# A nanobody against a bacterial Zn-ribbon OB-fold protein

The most distinctive residue of this site was a tryptophan, set beside a proline in a loop of the target, a bacterial Zn-ribbon domain-containing OB-fold protein. Next to that loop ran strands bearing a largely hydrophobic surface. The binder was a nanobody, numbered here sequentially rather than by an antibody scheme. All structures, and every gain, loss or tie described below, were computed rather than measured.

Target sequence: MADTATTEYTKPLPNREDPQYAPFWEAAKGHRLVMQRCTQCAHIRWPANPVCTECLAPGFEWAELSGRGELFTWVNFFQGYHPEWAKETPYNVALVKLEEGPVMLTNVTDAADEDLRAGMPMEVWFDDVTDEVAIPKFRPRS

Starting nanobody: EVQLVESGGGLVQAGGSLRLSCVASGIGAYLYAVAWYRQPPGNERDWVATIVEDVTLYADSVKGRFTVSRDNAKNTLYLQMNSLEPEDTATYYCWDYQREIWGQGTLVTVSS

Computed backbone of the complex, before any changes:
Amino acid sequence: MADTATTEYTKPLPNREDPQYAPFWEAAKGHRLVMQRCTQCAHIRWPANPVCTECLAPGFEWAELSGRGELFTWVNFFQGYHPEWAKETPYNVALVKLEEGPVMLTNVTDAADEDLRAGMPMEVWFDDVTDEVAIPKFRPRS
Amino acid sequence: EVQLVESGGGLVQAGGSLRLSCVASGIGAYLYAVAWYRQPPGNERDWVATIVEDVTLYADSVKGRFTVSRDNAKNTLYLQMNSLEPEDTATYYCWDYQREIWGQGTLVTVSS
Repeated sequence: MADTATTEYTKPLPNREDPQYAPFWEAAKGHRLVMQRCTQCAHIRWPANPVCTECLAPGFEWAELSGRGELFTWVNFFQGYHPEWAKETPYNVALVKLEEGPVMLTNVTDAADEDLRAGMPMEVWFDDVTDEVAIPKFRPRS
Repeated sequence: EVQLVESGGGLVQAGGSLRLSCVASGIGAYLYAVAWYRQPPGNERDWVATIVEDVTLYADSVKGRFTVSRDNAKNTLYLQMNSLEPEDTATYYCWDYQREIWGQGTLVTVSS
């Protein structure tokens, strides 16, 4: 059985009303990964910023990304062997380098911890945690 | 062009503490996903700690002894190293994941 099939989503939801990120979250609801692309130099940036982090120009558009990347690094969280330890383990926190350039903090699913490797091909999938919110997560791409 | 410059290394006795800094210089680059690595004499570079936004990640060998932090106003990454052991002797480097650039390193020597 999948771990997610047995629980209601209880973690904090992202702040979807932040104007800097509202287009990101709206696109995620439609299962699209978007980030800012500078209209002057085409640099794609993350996190959101009112000006380009390469050329300082203020113009940008929200560009759809492929959702493909590679695993950079991760940490697994275990609370072991006692009932009094945390209820949300095991899980990971991971950095994925997107093929368009940005590095993104995320979770990797659909892989055993011992199978994770730096450089592993990754693809985005969208976890529809509520009717209104999808969270981009990553999984091994075969 | 952004460059990373580490400082704060030196000689310290076992059990002591040091604080390393890594300053990003050049056009005011935002540091988003940055890390500390170390290269012990005659060995490969090993990952030490990463900070992305408010999330910190640590290698098992340094958990509880080292703390990574960042001051975005100063474009500076810090590594607070406590309870140092001779095995912590290494050249310490900072790394920017997005730009894929290294600093030049700062040597930490821990004597017993």

In the starting model, the nanobody's CDR1 lay against the target loop residues Trp46, Pro47 and Leu56. CDR2 covered the target's Val75, Val93, Leu95 and Leu105, while CDR3 reached from Trp46 to Phe72 and formed a salt bridge with Lys97. Each candidate was made from the current lead, initially this design, and compared with it.

## 1. Y32N

The nanobody's Tyr32, in CDR1, hydrogen-bonded to the target's Trp46 and packed against both Trp46 and Pro47. Its replacement by asparagine was disfavored by the calculation. No reliable pose emerged. Asparagine can hydrogen-bond, but it probably lacked the reach and the broad face needed to cover two rings.

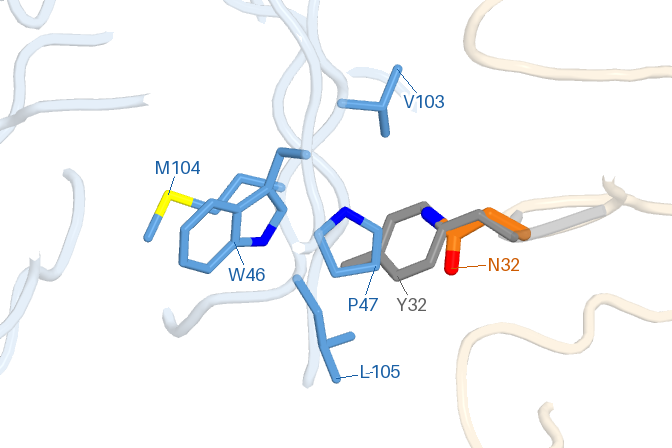
Y32N, with the old side chain in gray, the new one in orange, and target residues including Trp46 and Pro47 in blue. Throughout, dashed lines are the polar contacts of just the one model drawn; some don't hold up in repeat predictions, and the text doesn't count them.

## 2. Y32N + V55I

The same asparagine was paired with a mutation of CDR2's Val55, which rested on the target's Leu105. Computed binding went down, and the nanobody could not be placed with confidence. Since Y32N alone had done the same, this said little about the isoleucine.

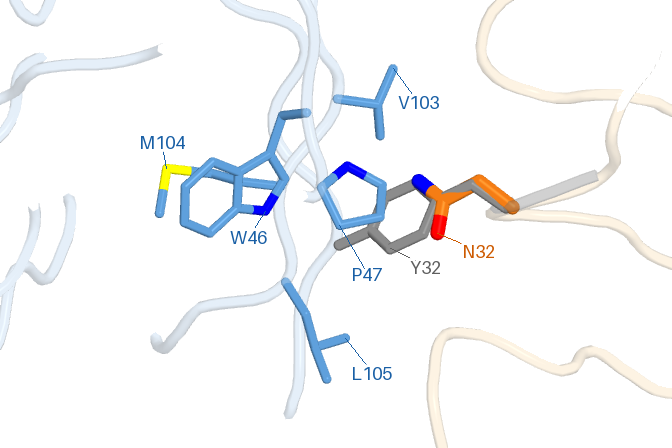
Y32N near the target's Trp46, Pro47 and Val103.

## 3. Y32K

Lysine took the place of Tyr32 against the target's Trp46 and Pro47. This was predicted to be severely damaging, and the binding mode became uncertain. Lysine has length, but a flexible, charged chain was presumably a poor substitute for a flat ring on this nonpolar patch.

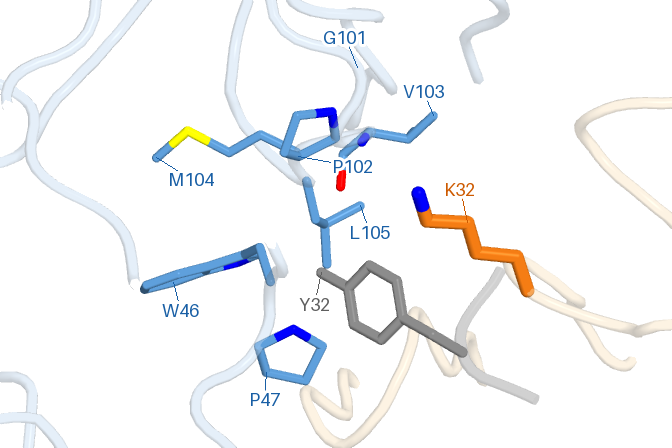
Y32K with the target's Trp46, Pro47 and the stretch from Gly101 to Leu105.

## 4. Y97F + Q98N

Two CDR3 neighbors changed together. Tyr97 packed against the target's Phe72, Thr73, Leu95 and Val103, while Gln98 touched Val103 and hydrogen-bonded to the backbone of Trp46. The candidate was less likely to bind, by the model, and had no dependable pose. One mutation removed a hydroxyl and the other a methylene, and their effects could not be separated here.

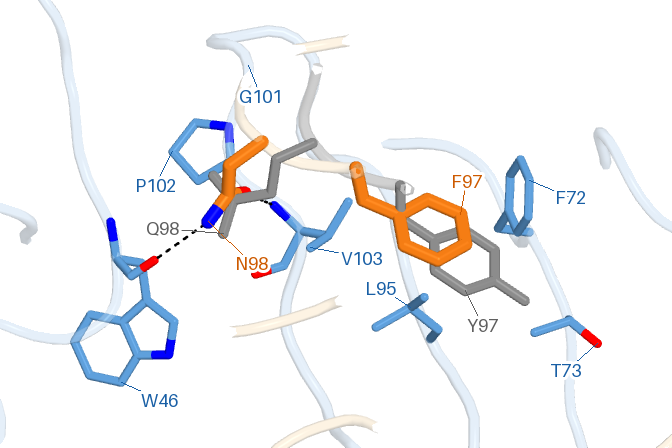
Y97F + Q98N among the target's Trp46, Phe72, Leu95 and Val103.

## 5. Q98N

This time only Gln98, the link to the target's Trp46 backbone and Val103, was shortened. Computed binding fell, leaving no trustworthy geometry. Backbone hydrogen bonds demand precise distances, and the same amide held one carbon closer probably fell short. This mutation could have accounted for the preceding result by itself.

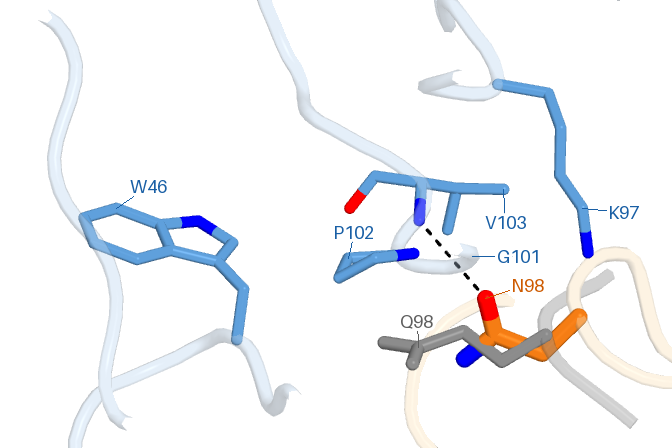
Q98N beside the target's Trp46, Pro102 and Val103.

## 6. V55I + Q98N

Isoleucine replaced Val55, on the target's Leu105, and asparagine again replaced Gln98, at the Trp46 backbone. The calculation disfavored the pair and did not settle on a pose. The isoleucine evidently failed to make up for the shorter amide, though its own effect remained unknown.

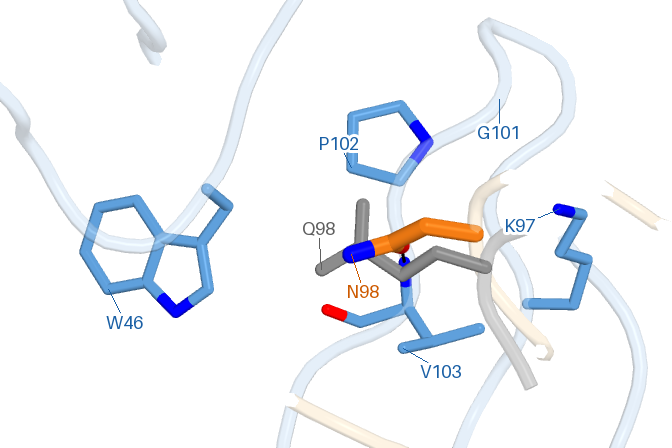
Q98N with the target's Trp46, Lys97 and Val103.

## 7. Y32I

Tyr32, packed on the target's Trp46 and Pro47, became isoleucine. By the model, this nanobody was less likely to bind, and its placement was unclear. Hydrophobicity alone seemed insufficient, since a short, branched side chain offers neither an aromatic face nor a hydroxyl.

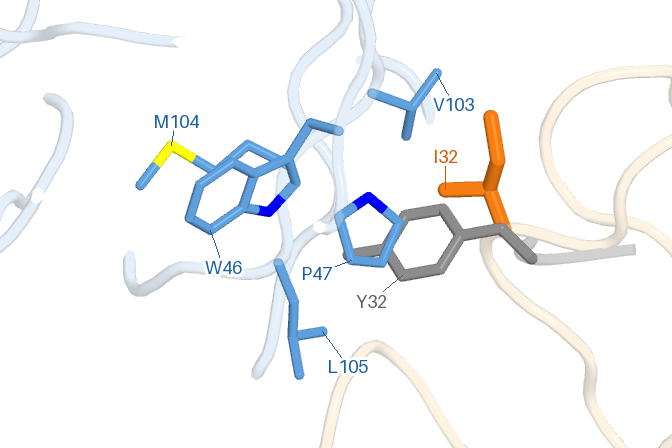
Y32I next to the target's Trp46, Pro47 and Leu105.

## 8. T50L + V52I

In CDR2, Thr50 only grazed the target's Leu95, whereas Val52 sat against Leu95 and Leu105. Enlarging both was predicted to be damaging. No convincing complex was obtained. The extra bulk may have crowded the two leucines, but neither mutation was tested alone.

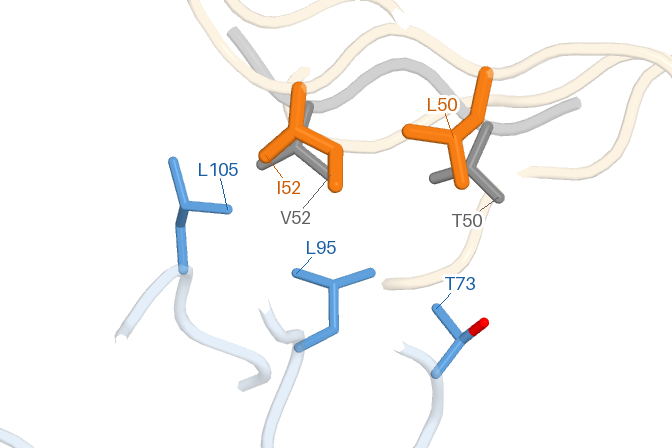
T50L + V52I near the target's Thr73, Leu95 and Leu105.

## 9. Y58L

Tyr58 of CDR2, which made no consistent contact with the target, was changed to leucine. The mutation was predicted to be tolerated, with essentially no gain or loss, and was not kept. Leu58 also stayed clear of the target, which probably explained the tie. Elsewhere, the nanobody's Tyr32 gained a hydrogen bond to the target's Leu105 backbone, and its framework Trp47 lost contact with Val75.

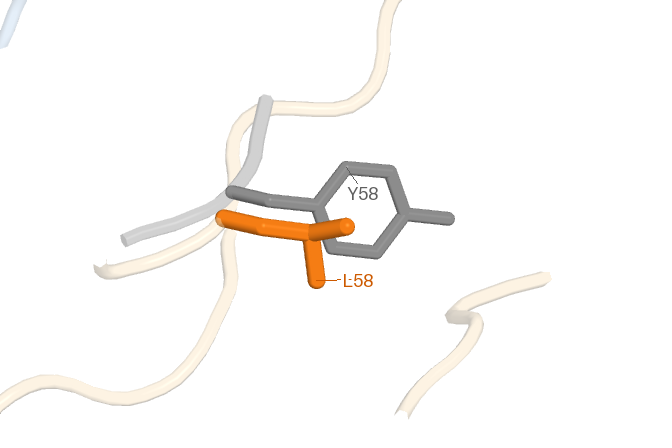
Y58L, with no target residue close enough to be drawn.

## 10. Y32D + Y97F

Aspartate replaced Tyr32 at the target's Trp46 and Pro47, and phenylalanine replaced Tyr97 over Phe72, Thr73, Leu95 and Val103. Computed binding dropped, and the pose was unresolved. A small charged residue at 32 was a plausible cause given the earlier substitutions there, but the pairing left the blame unassigned.

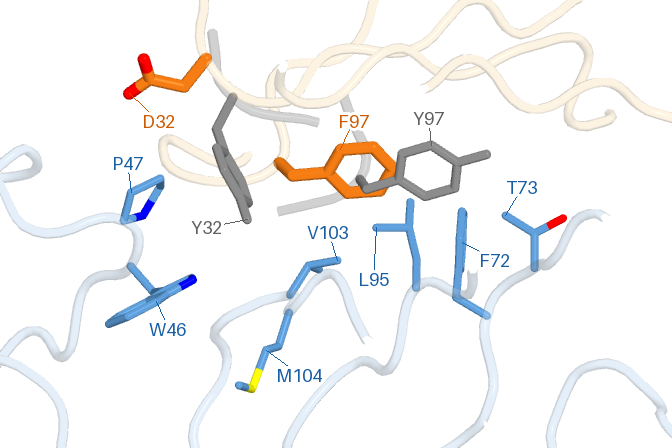
Y32D + Y97F with the target's Trp46, Pro47, Phe72 and Val103.

## 11. Y97H

Histidine was put in place of Tyr97, which lay across the target's Phe72, Thr73, Leu95 and Val103. The calculation strongly favored it, and it became the current lead.

His97 kept all those contacts except Thr73, and the nanobody shifted on the target. Its Tyr32 now also packed on the target's Val103 and hydrogen-bonded to the Leu105 backbone, while its Trp47 moved from Val75 to Phe72. The smaller ring may have let the whole binding face seat better.

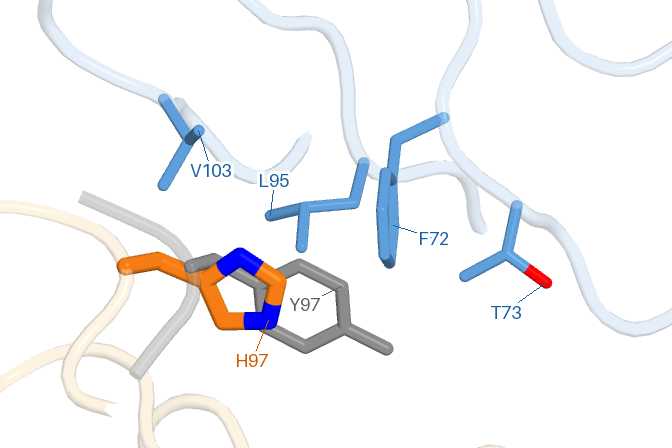
Y97H against the target's Phe72, Thr73, Leu95 and Val103.

## 12. R99S

In the new lead, Arg99 of CDR3 only brushed the target loop at Thr53 and Glu54. Serine here sent computed binding sharply down, with no credible pose. Such slight contacts did not explain so large a loss. The arginine may have offered charge complementarity to Glu54 or supported the shape of CDR3.

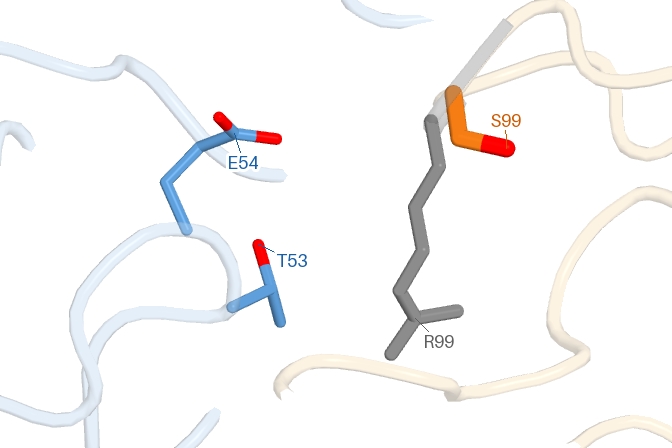
R99S near the target's Thr53 and Glu54.

## 13. Y30F + V55I

Tyr30 of CDR1 made only glancing contact with the target's Pro47, and Val55 by now packed on both Val93 and Leu105. Changing the two was predicted to be advantageous, and both mutations were carried forward with His97.

Phe30 had no persistent target contact, Ile55 kept the valine's partners, and the nanobody's Glu53 gained packing on Leu105. An extra methyl group may have filled the hydrophobic surface better, but neither mutation could be credited separately.

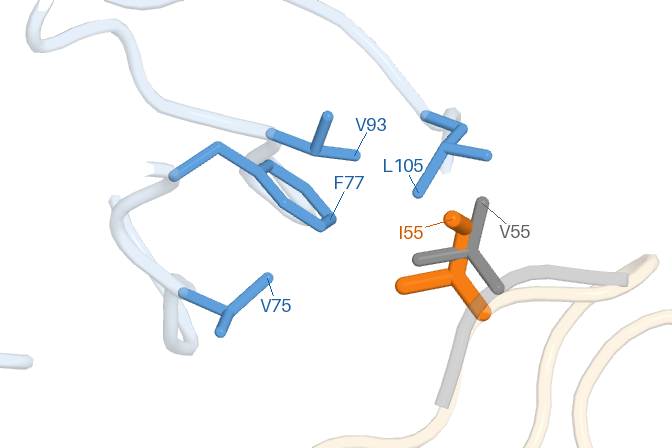
V55I beside the target's Val75, Phe77, Val93 and Leu105.

## 14. L57F

Leu57 of CDR2, lying along the target strand at Thr73, Trp74 and Val75, became phenylalanine. The candidate was much more likely to bind, by the model, and took over as the current lead.

Phe57 retained those contacts and extended to Val93, Ala94 and Leu105. Its flat, nonpolar ring appeared to bridge neighboring strands, apparently outweighing the loss of the hydrogen bond from the nanobody's Tyr32 to the Leu105 backbone.

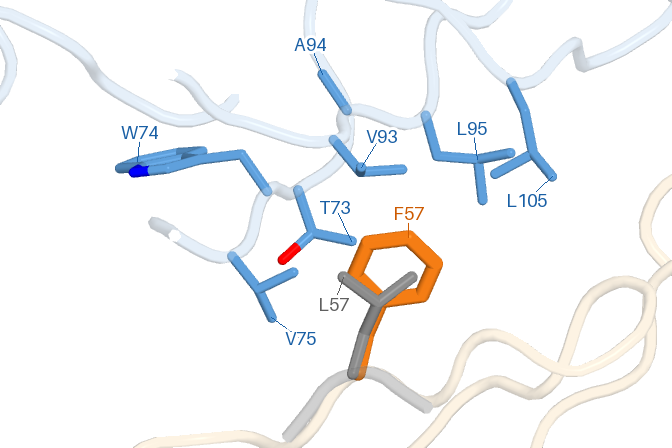
L57F among the target's Thr73, Trp74, Val75, Val93, Ala94 and Leu105.

## 15. F57W

Phe57, spanning the target from Thr73, Trp74 and Val75 to Val93, Ala94 and Leu105, was enlarged to tryptophan. This was strongly disfavored by the calculation.

Trp57 stayed on the first strand and hydrogen-bonded to Thr73, but lost Val93, Ala94 and Leu105. The nanobody's Trp47 also left Phe72 and Thr73, although its Tyr32 gained contacts from Val103 to Leu105. The indole was probably too large for the space, and new hydrogen bonds did not compensate.

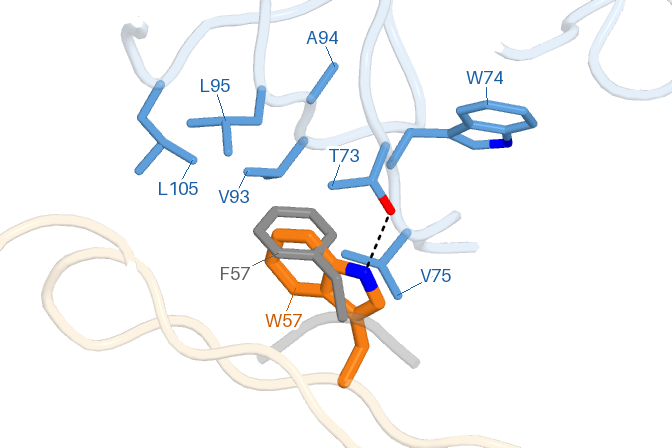
F57W with the target's Thr73, Trp74, Val75, Val93 and Leu105.

## 16. Y32I

Isoleucine was tried again at Tyr32, which in the current lead packed on the target's Trp46 and Pro47 without a hydrogen bond. Computed binding fell steeply, and no well-defined pose remained. With no hydrogen bond to lose, the result suggested that the ring's packing mattered in its own right.

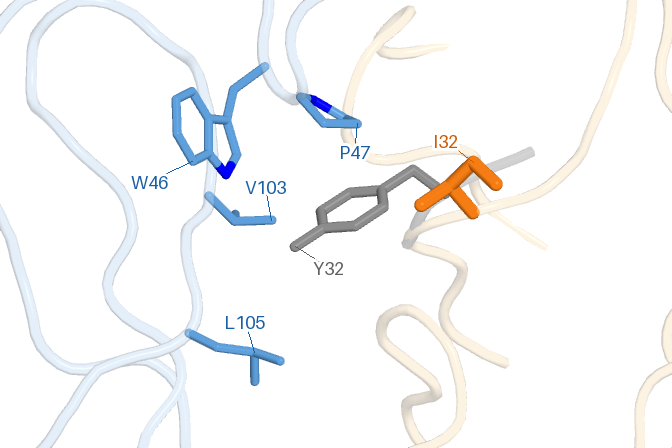
Y32I laid onto the earlier design's pose, near the target's Trp46, Pro47, Val103 and Leu105.

## 17. H97K

His97, by then resting on the target's Phe72 and Val103, was exchanged for lysine. The model made this candidate far less likely to bind and could not position it reliably. Histidine is compact and mostly neutral, whereas lysine probably forced a charge against nonpolar side chains.

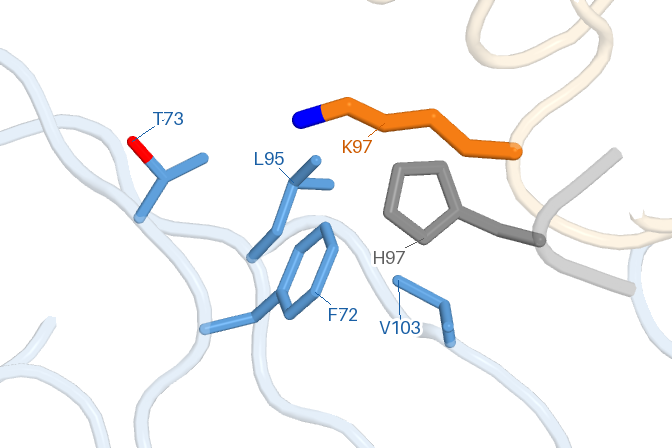
H97K facing the target's Phe72, Leu95 and Val103.

## 18. F57Y

Tyrosine added a hydroxyl to Phe57, which packed against the target's Thr73 to Val75, Val93, Ala94 and Leu105. The effect was predicted to be highly damaging, and the pose became indeterminate. The ring tip likely had neither room nor a partner for a polar group, consistent with the poor fit of tryptophan.

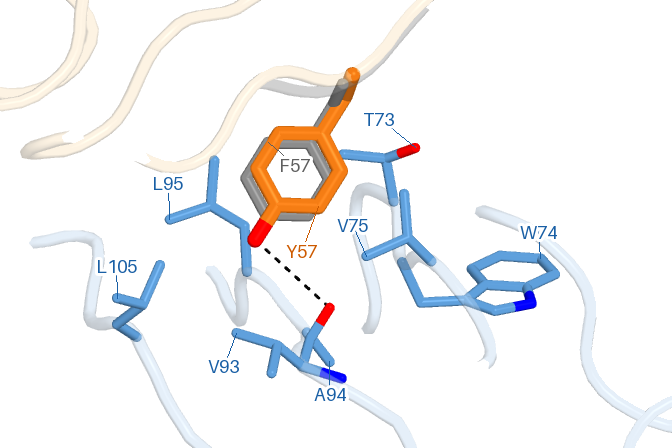
F57Y among the target's Thr73, Val75, Val93, Ala94 and Leu105.

## The best design

Candidate 14, carrying Y30F + V55I + L57F + Y97H, was the best overall. The calculation favored it greatly over the start, and its interface was modelled with confidence.

Final nanobody: EVQLVESGGGLVQAGGSLRLSCVASGIGAFLYAVAWYRQPPGNERDWVATIVEDITFYADSVKGRFTVSRDNAKNTLYLQMNSLEPEDTATYYCWDHQREIWGQGTLVTVSS

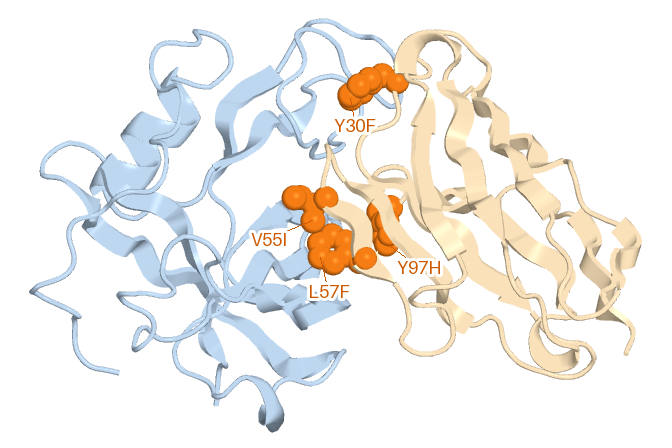
The final complex, with the target in pale blue, the nanobody in pale orange, and side chains that differ from the start as orange spheres.

## What this target wants

The predictions favored closely fitted rings at three nanobody positions. Phenylalanine at 57 bridged the target's hydrophobic strands, where leucine covered less and tyrosine and tryptophan fared much worse. Compact histidine at 97 suited the target's Phe72 and Val103 far better than tyrosine or lysine. Tyrosine at 32 covered the target's Trp46 and Pro47, and outperformed every polar, charged or aliphatic replacement tried.

The predictions also favored keeping the long side chains of CDR3. In the final model, Gln98 hydrogen-bonded to the target backbone at Trp46 and Val103, and Arg99 to that of Thr53. The nanobody's Glu100 kept its salt bridge to the target's Lys97, though it was never varied. Aliphatic residues at nanobody positions 27, 52 and 55 and the framework Trp47 supplied further packing, while position 58 accepted leucine.

The changes to avoid, by the model, were removing the ring at 32, placing lysine at 97, shortening 98 or 99, enlarging 50 and 52 together, and going beyond phenylalanine in size at 57.